Interviewer: Let's begin with the two chains. The target is the YxjI protein from Lapidilactobacillus, possibly just one domain of it.
Target sequence: MITYYLLNQNQSGIKSQFVFNKDYEPQFLLTGRFSFGQGTLNLLTITGDYLGRISLTKSNFVQVYQLELDHEPIGQIRKLTGVWHQFAYVSNLNWTVMGTIGSNTYQTTHGLRTIFNAEPTLFRKKLDGLQLTIQNETDILPSLLVAATLNQWSLNNQTKVNFRFNRLTNFVPD
Starting binder sequence: NLSKEDRKDIRELIKDLKQRVRIFRKDLKELEKSDLDPDEKEKSIKSKKNNIKEVEEEIKELKDML
How does that starting design sit on the target?

Designer: Nobody can say with confidence. It is a 66-residue minibinder with two helices, and the modelling finds no placement that can be trusted, so its contacts can't be listed. Everything we discuss, poses and outcomes alike, is computed; no affinity has been measured. Each mutant is compared with the best design so far, which I'll call the baseline.

Interviewer: The first substitution is F24Y, in helix 1. Is this mutant predicted to bind the target more strongly?

Designer: What F24 touches at the start is unknown, because the pose is uncertain. Yes, the Y24 mutant is predicted to bind more strongly, by a plain margin, and F24Y is carried forward. In the new model, the binder's Y24 rests against the target's T96, on a strand. Tyrosine keeps the aromatic ring and adds a hydroxyl, which probably suits a partly polar neighbour like threonine.

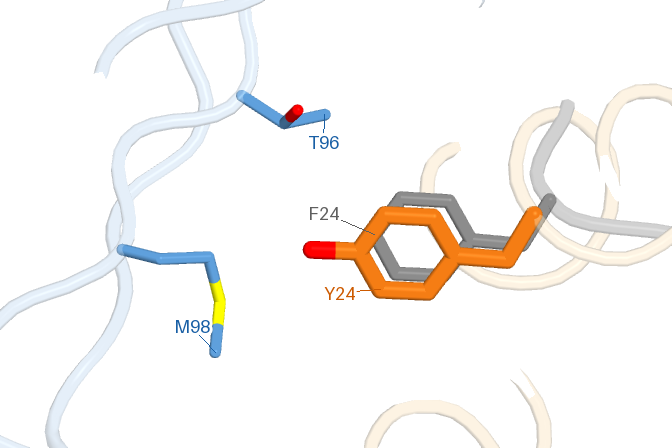
Close-up of F24Y, with the old side chain in gray, the new one in orange and the target's T96 and M98 in blue. Each close-up shows one of several predicted models, with close polar atoms joined by dashes; only those that persist from model to model count as bonds in the text.

Interviewer: Next come two substitutions together, D6Q in helix 1 and E54I in helix 2. How does D6Q + E54I compare with the baseline?

Designer: In the baseline, D6 lies against the target's F61, in a loop, while E54 only grazes the target's Q86 and F87. The double mutant probably underperforms the baseline, and by a large predicted margin, so neither substitution is kept. The model no longer settles on a trustworthy pose, which leaves no new contacts to interpret. Nor can the pair be split into separate contributions from this result.

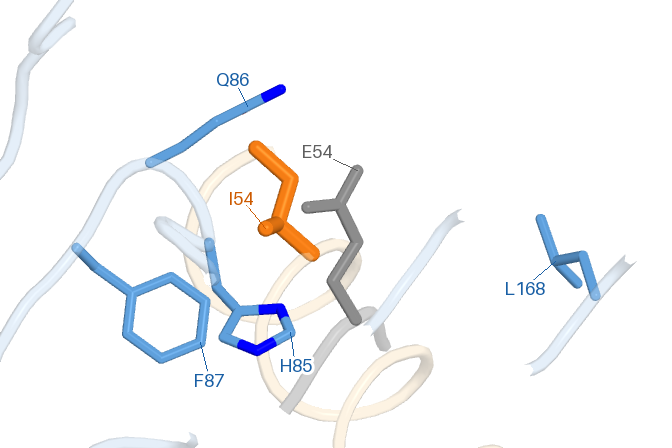
Close-up of E54I, with the target's H85, Q86, F87 and L168.

Interviewer: Now E54I appears with Y24F, which puts the original phenylalanine back. How would Y24F + E54I change the interaction?

Designer: Y24 touches T96, and E54 has that slight contact with Q86 and F87. The prediction is that the pair would weaken binding, plainly though not drastically, so the baseline stays as it is. F24 still reaches T96, and I54 makes fuller contact with Q86 and F87 than E54 does. Elsewhere, the binder's Q19 loses its contact with the target's Y89. Losing the tyrosine's hydroxyl may contribute, but E54I changes at the same time, so the blame can't be assigned.

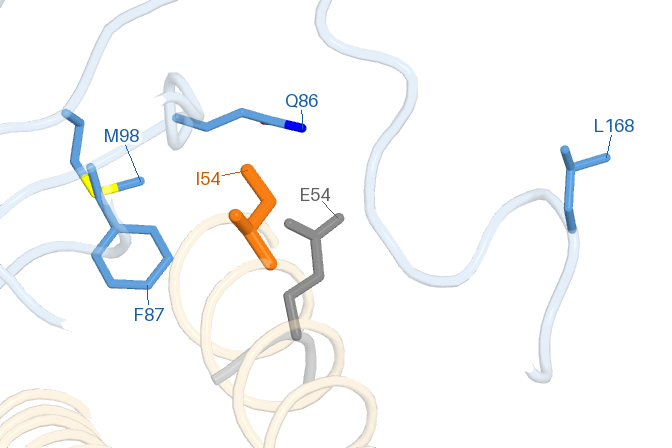
Close-up of E54I, with the target's Q86, F87, M98 and L168.

Interviewer: Take D6Q by itself, then. Can it be regarded as beneficial for engagement of the target?

Designer: D6 sits against F61 in the baseline. No, D6Q is predicted to be strongly detrimental, and D6 stays. The confident pose disappears again. Glutamine is close to aspartate in size but carries no charge, so the lost negative charge is a suspect. Still, a single contact with F61 doesn't explain so large a fall. What this does show is that D6Q alone, in this baseline, is enough for a large predicted loss; the share of E54I in the earlier pair remains open.

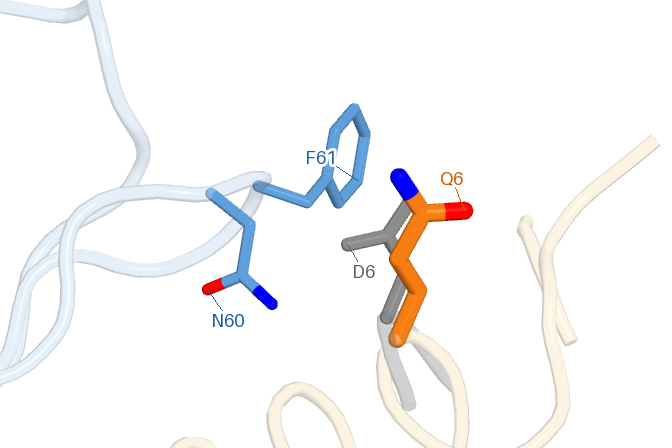
Close-up of D6Q, with the target's N60 and F61.

Interviewer: Moving along helix 1, true or false: D16F + L17M makes the design a weaker binder of the target?

Designer: D16 forms a salt bridge with the target's R78 and also touches Y89. Its neighbour L17 just grazes F87. True: the double mutant is predicted to be much weaker, and both substitutions are dropped. No confident pose remains. Phenylalanine has no charge with which to pair with R78, so losing that salt bridge is a likely part of the problem, although L17M came along with it.

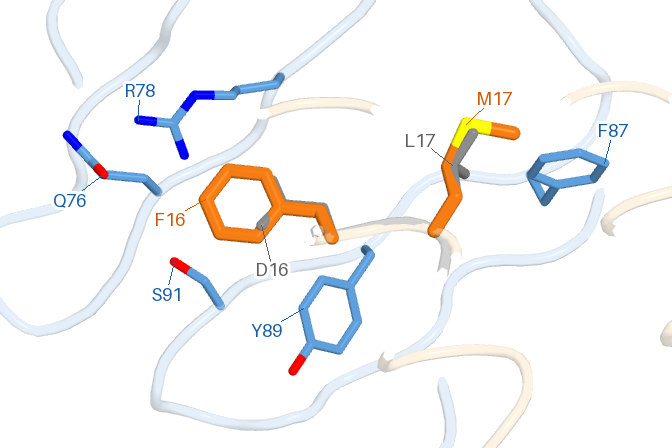
Close-up of D16F and L17M, with the mutant laid onto the earlier design's pose and the target's Q76, R78, F87, Y89 and S91 shown.

Interviewer: D6Q returns, this time with R20M. Is the D6Q + R20M mutant predicted to bind more strongly?

Designer: D6 touches F61. R20 lies over the target's F87, A88, Y89 and T96, and its side chain hydrogen-bonds to the backbone of A88 and V97. Yes, the double mutant is predicted to bind much more strongly, so both substitutions join F24Y in the baseline. Q6 now rests on F61. M20 gives up the hydrogen bonds but keeps all four of the packing contacts. Nearby, I23 gains T96 and Y24 gains M98. An uncharged, greasy side chain probably suits this largely hydrophobic patch better than arginine does. With Q6 present, R20M turns a poor prediction into a strong one, but R20M with D6 is untested.

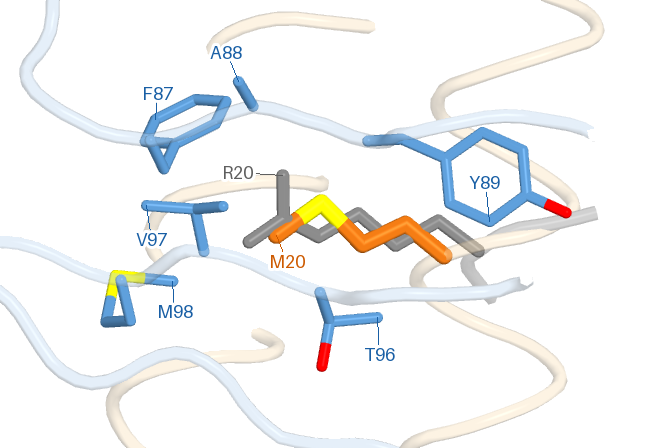
Close-up of R20M, with the target's F87, A88, Y89, T96, V97 and M98.

Interviewer: With that baseline, how does I23L + N51Y compare?

Designer: I23, in helix 1, touches Y89, N94 and T96, while N51, in helix 2, touches M98. The double mutant probably matches the baseline, which therefore stays unchanged. L23 keeps only N94, and Y51 still meets M98. Isoleucine and leucine are equally greasy and the same size, which may be why the swap is tolerated even with fewer contacts.

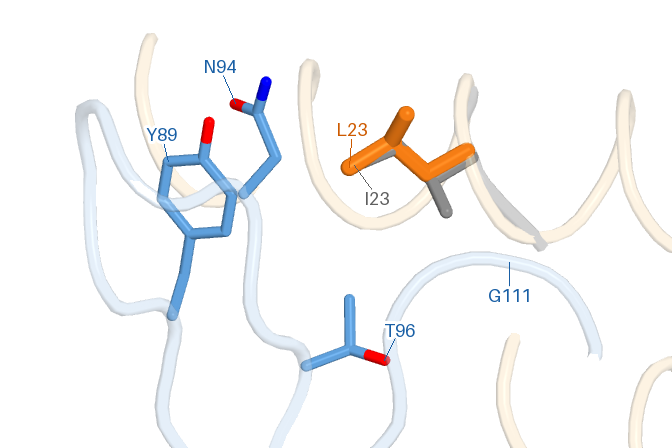
Close-up of I23L, with the target's Y89, N94, T96 and G111.

Interviewer: K43E reverses a charge in helix 2. How would it change the interaction?

Designer: K43 has no steady contact with the target. The substitution likely wouldn't change predicted binding, and the baseline keeps K43. E43 has no steady contact either. The charge reversal apparently happens too far from the interface to matter.

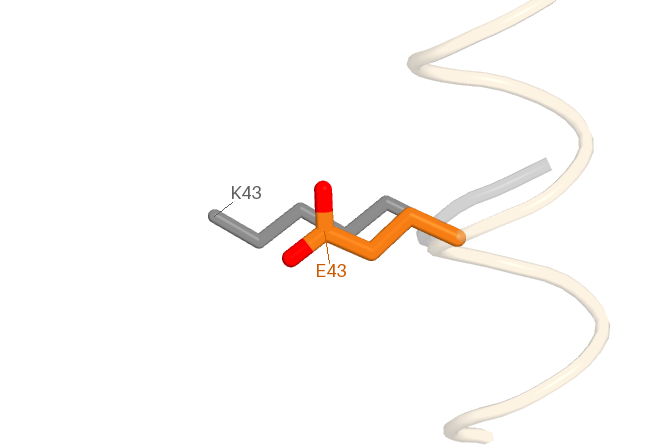
Close-up of K43E, with no target residue close enough to be drawn.

Interviewer: Two positions earlier there is K41R. Can that be regarded as beneficial?

Designer: K41 also lacks a steady target contact. No, K41R is predicted to be inconsequential, and it isn't carried forward. R41 stays clear of the target too, and the positive charge is preserved, so little would be expected to change.

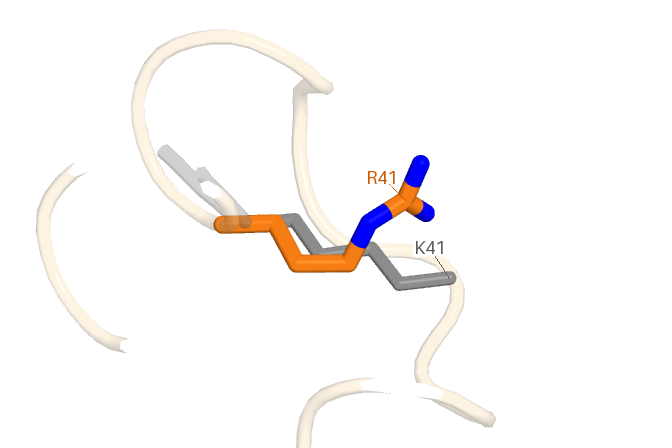
Close-up of K41R, with no target residue close enough to be drawn.

Interviewer: True or false: V55M, in helix 2, makes the design a weaker binder?

Designer: V55 sits against the target's F87. True: the mutant is predicted to be weaker, by a plain margin, and V55 remains. M55 still touches F87, but across in helix 1, I23 loses Y89 and T96. The longer methionine may fit less well here. The lost I23 contacts aren't a sufficient explanation, because the I23L + N51Y mutant loses the same two without a predicted penalty.

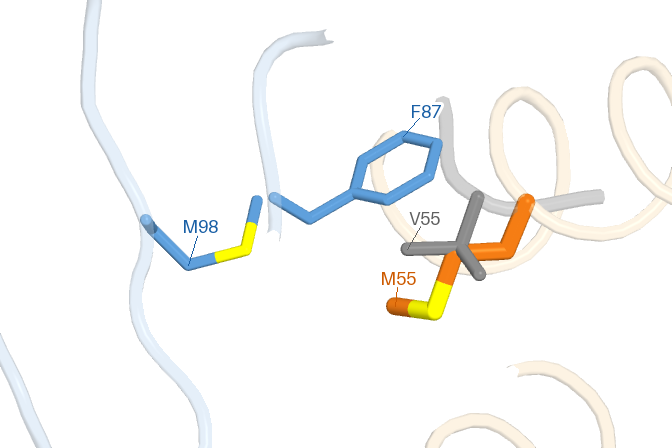
Close-up of V55M, with the target's F87 and M98.

Interviewer: What about I23L alone? Is that mutant predicted to bind more strongly?

Designer: I23 touches Y89, N94 and T96 in the baseline. No, the mutant appears comparable in the predictions, so I23 stays. L23 again keeps only N94. With nothing else altered, this supports the idea that either of these similar greasy side chains will do.

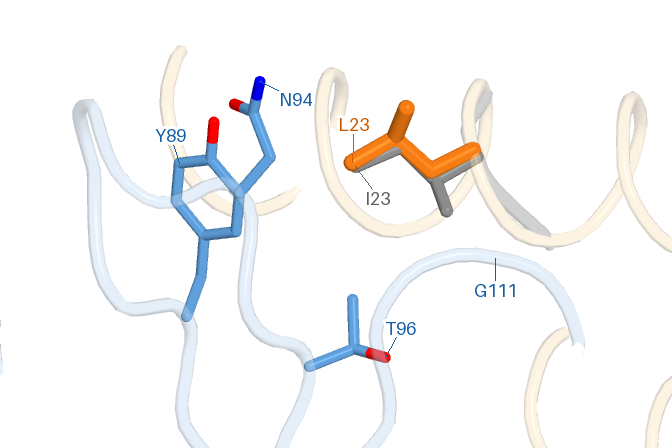
Close-up of I23L, with the target's Y89, N94, T96 and G111.

Interviewer: Then evaluate L17F + I23L against the baseline.

Designer: L17 sits against F87, and I23 has the three contacts I just gave. The double mutant probably matches the baseline in predicted binding, and neither substitution is adopted. F17 touches H85 as well as F87, while L23 keeps N94 alone. A larger aromatic side chain seems to be accommodated at position 17, but its extra contact brings no visible gain.

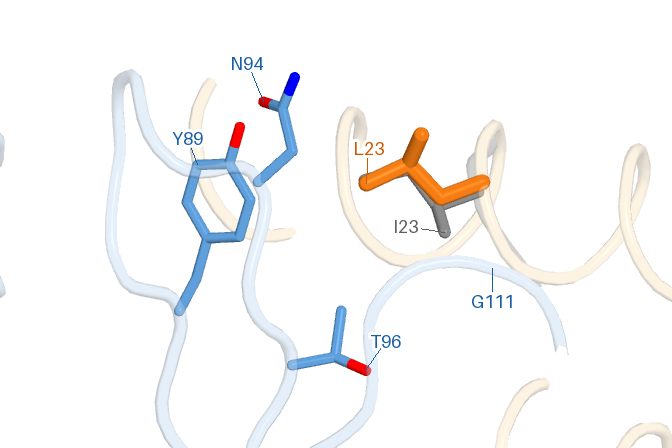
Close-up of I23L, with the target's Y89, N94, T96 and G111.

Interviewer: L17F also comes with K53A, in helix 2. How would that pair change the interaction?

Designer: L17 touches F87, and K53 has no steady target contact. The pair likely wouldn't change predicted binding, so the baseline stands. F17 once more reaches both H85 and F87, A53 touches nothing steadily, and I23 loses Y89. Phenylalanine is again tolerated at 17, probably because it is greasy like the leucine it replaces.

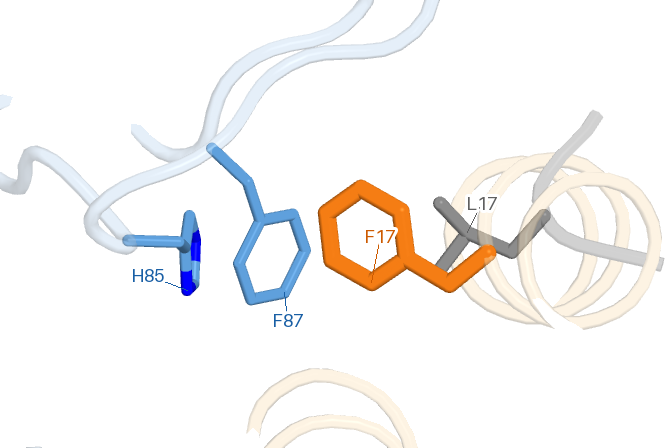
Close-up of L17F, with the target's H85 and F87.

Interviewer: Can L13D + V55W be regarded as beneficial?

Designer: L13, in helix 1, nestles against the target's V62, R78 and L80. V55 touches F87. No, the pair is predicted to be strongly detrimental, and both original residues stay. The confident pose is gone, so there are no new contacts to read. A charged aspartate is a likely misfit beside V62 and L80, but tryptophan is also far bulkier than valine, and this mutant doesn't separate the two.

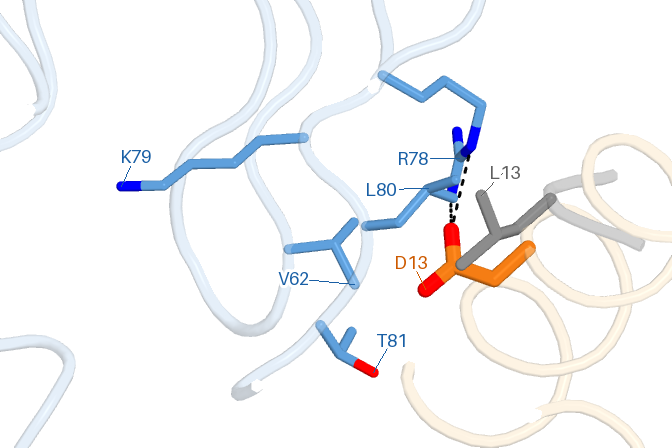
Close-up of L13D, with the target's V62, R78, K79, L80 and T81.

Interviewer: Position 13 comes up again. True or false: L13N + E58K makes a weaker binder?

Designer: L13 has those contacts with V62, R78 and L80. E58, in helix 2, hydrogen-bonds to the target's H85 and touches both H85 and F87. True: the double mutant is predicted to be much weaker, and it is set aside. N13 merely skims L80 and H85, while the binder's new K58 keeps F87 but loses H85. I23 also loses Y89. Polar asparagine is probably a poor replacement for leucine among greasy neighbours, though E58K may share the blame.

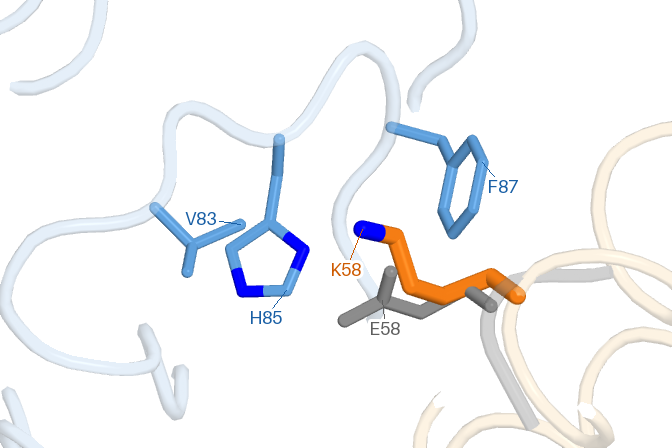
Close-up of E58K, with the target's V83, H85 and F87.

Interviewer: Is the K15A + N51Y mutant predicted to bind more strongly?

Designer: K15 has no steady contact, and N51 touches M98. No, it appears comparable in the predictions, and the baseline is unchanged. A15 remains without a contact, and Y51 still meets M98. The larger aromatic ring seems to be tolerated at 51 without adding anything visible.

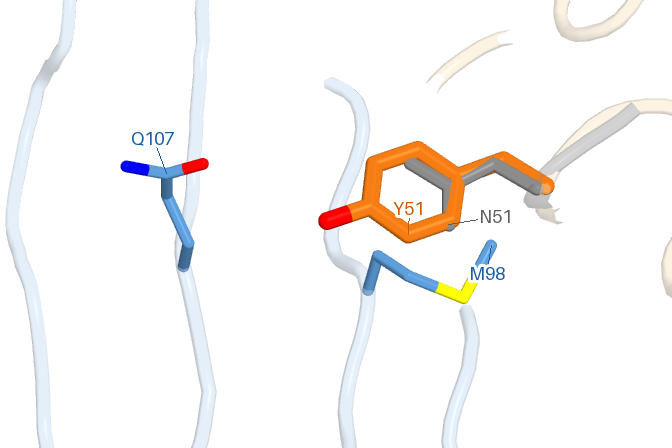
Close-up of N51Y, with the target's M98 and Q107.

Interviewer: And S47K + N51Y, both in helix 2? How does it compare?

Designer: S47 has no steady target contact, and N51 touches M98. This mutant, too, probably matches the baseline in predicted binding, so neither substitution is kept. K47 gains a hydrogen bond to the target's Q107, and Y51 stays against M98. One added polar contact evidently isn't enough to shift the prediction.

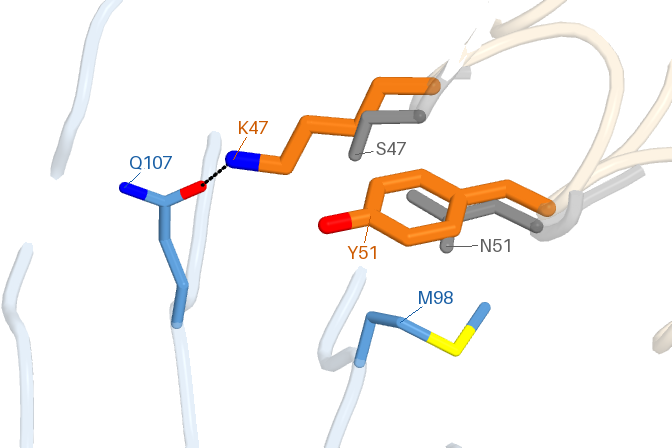
Close-up of N51Y and S47K, with the target's M98 and Q107.

Interviewer: So which design is best overall?

Designer: The baseline carrying F24Y + D6Q + R20M. It is predicted to bind far more strongly than the start, and its pose is now confident.
Final binder sequence: NLSKEQRKDIRELIKDLKQMVRIYRKDLKELEKSDLDPDEKEKSIKSKKNNIKEVEEEIKELKDML

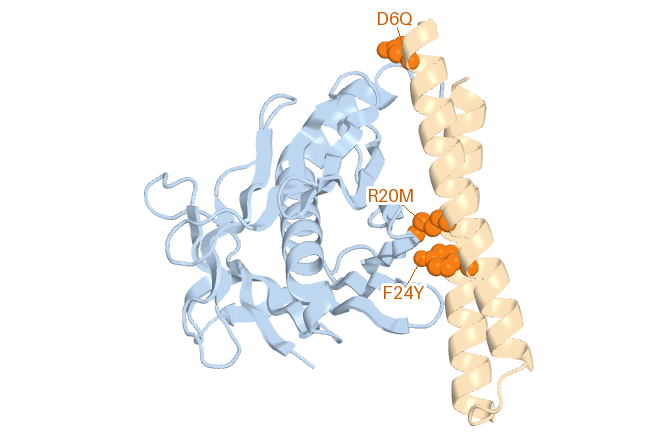
The whole final complex, with the target in pale blue, the binder in pale orange and the side chains that differ from the start as orange spheres.

Interviewer: What does this target want from a binder, then?

Designer: The predictions favor a greasy core with charges at its edge. Position 13 should stay hydrophobic, facing V62 and L80; both mutants with a polar or charged residue there fare much worse, though each carries a second substitution. Position 20 favors methionine over F87, A88, Y89 and T96, at least when Q6 is present. Position 17 accepts leucine or phenylalanine, and 23 accepts isoleucine or leucine. At 55, compact valine is preferred to methionine. Tyrosine at 24 looks better than phenylalanine, most clearly in the first comparison.

Around that core, acids answer the target's bases: E5 and D9 pair with the target's K58, and E12 and D16 with R78. Only D16 was tested, alongside L17M, and replacing it seems risky. E58 is worth keeping for H85, with similar doubt.

What should be avoided is polarity at 13, extra bulk at 55, and D6Q without R20M. Substitutions that never touch the target, such as K41R and K43E, offer little. And a longer list of contacts doesn't guarantee a better prediction: I23L loses some at no visible cost, while S47K gains one with no visible benefit.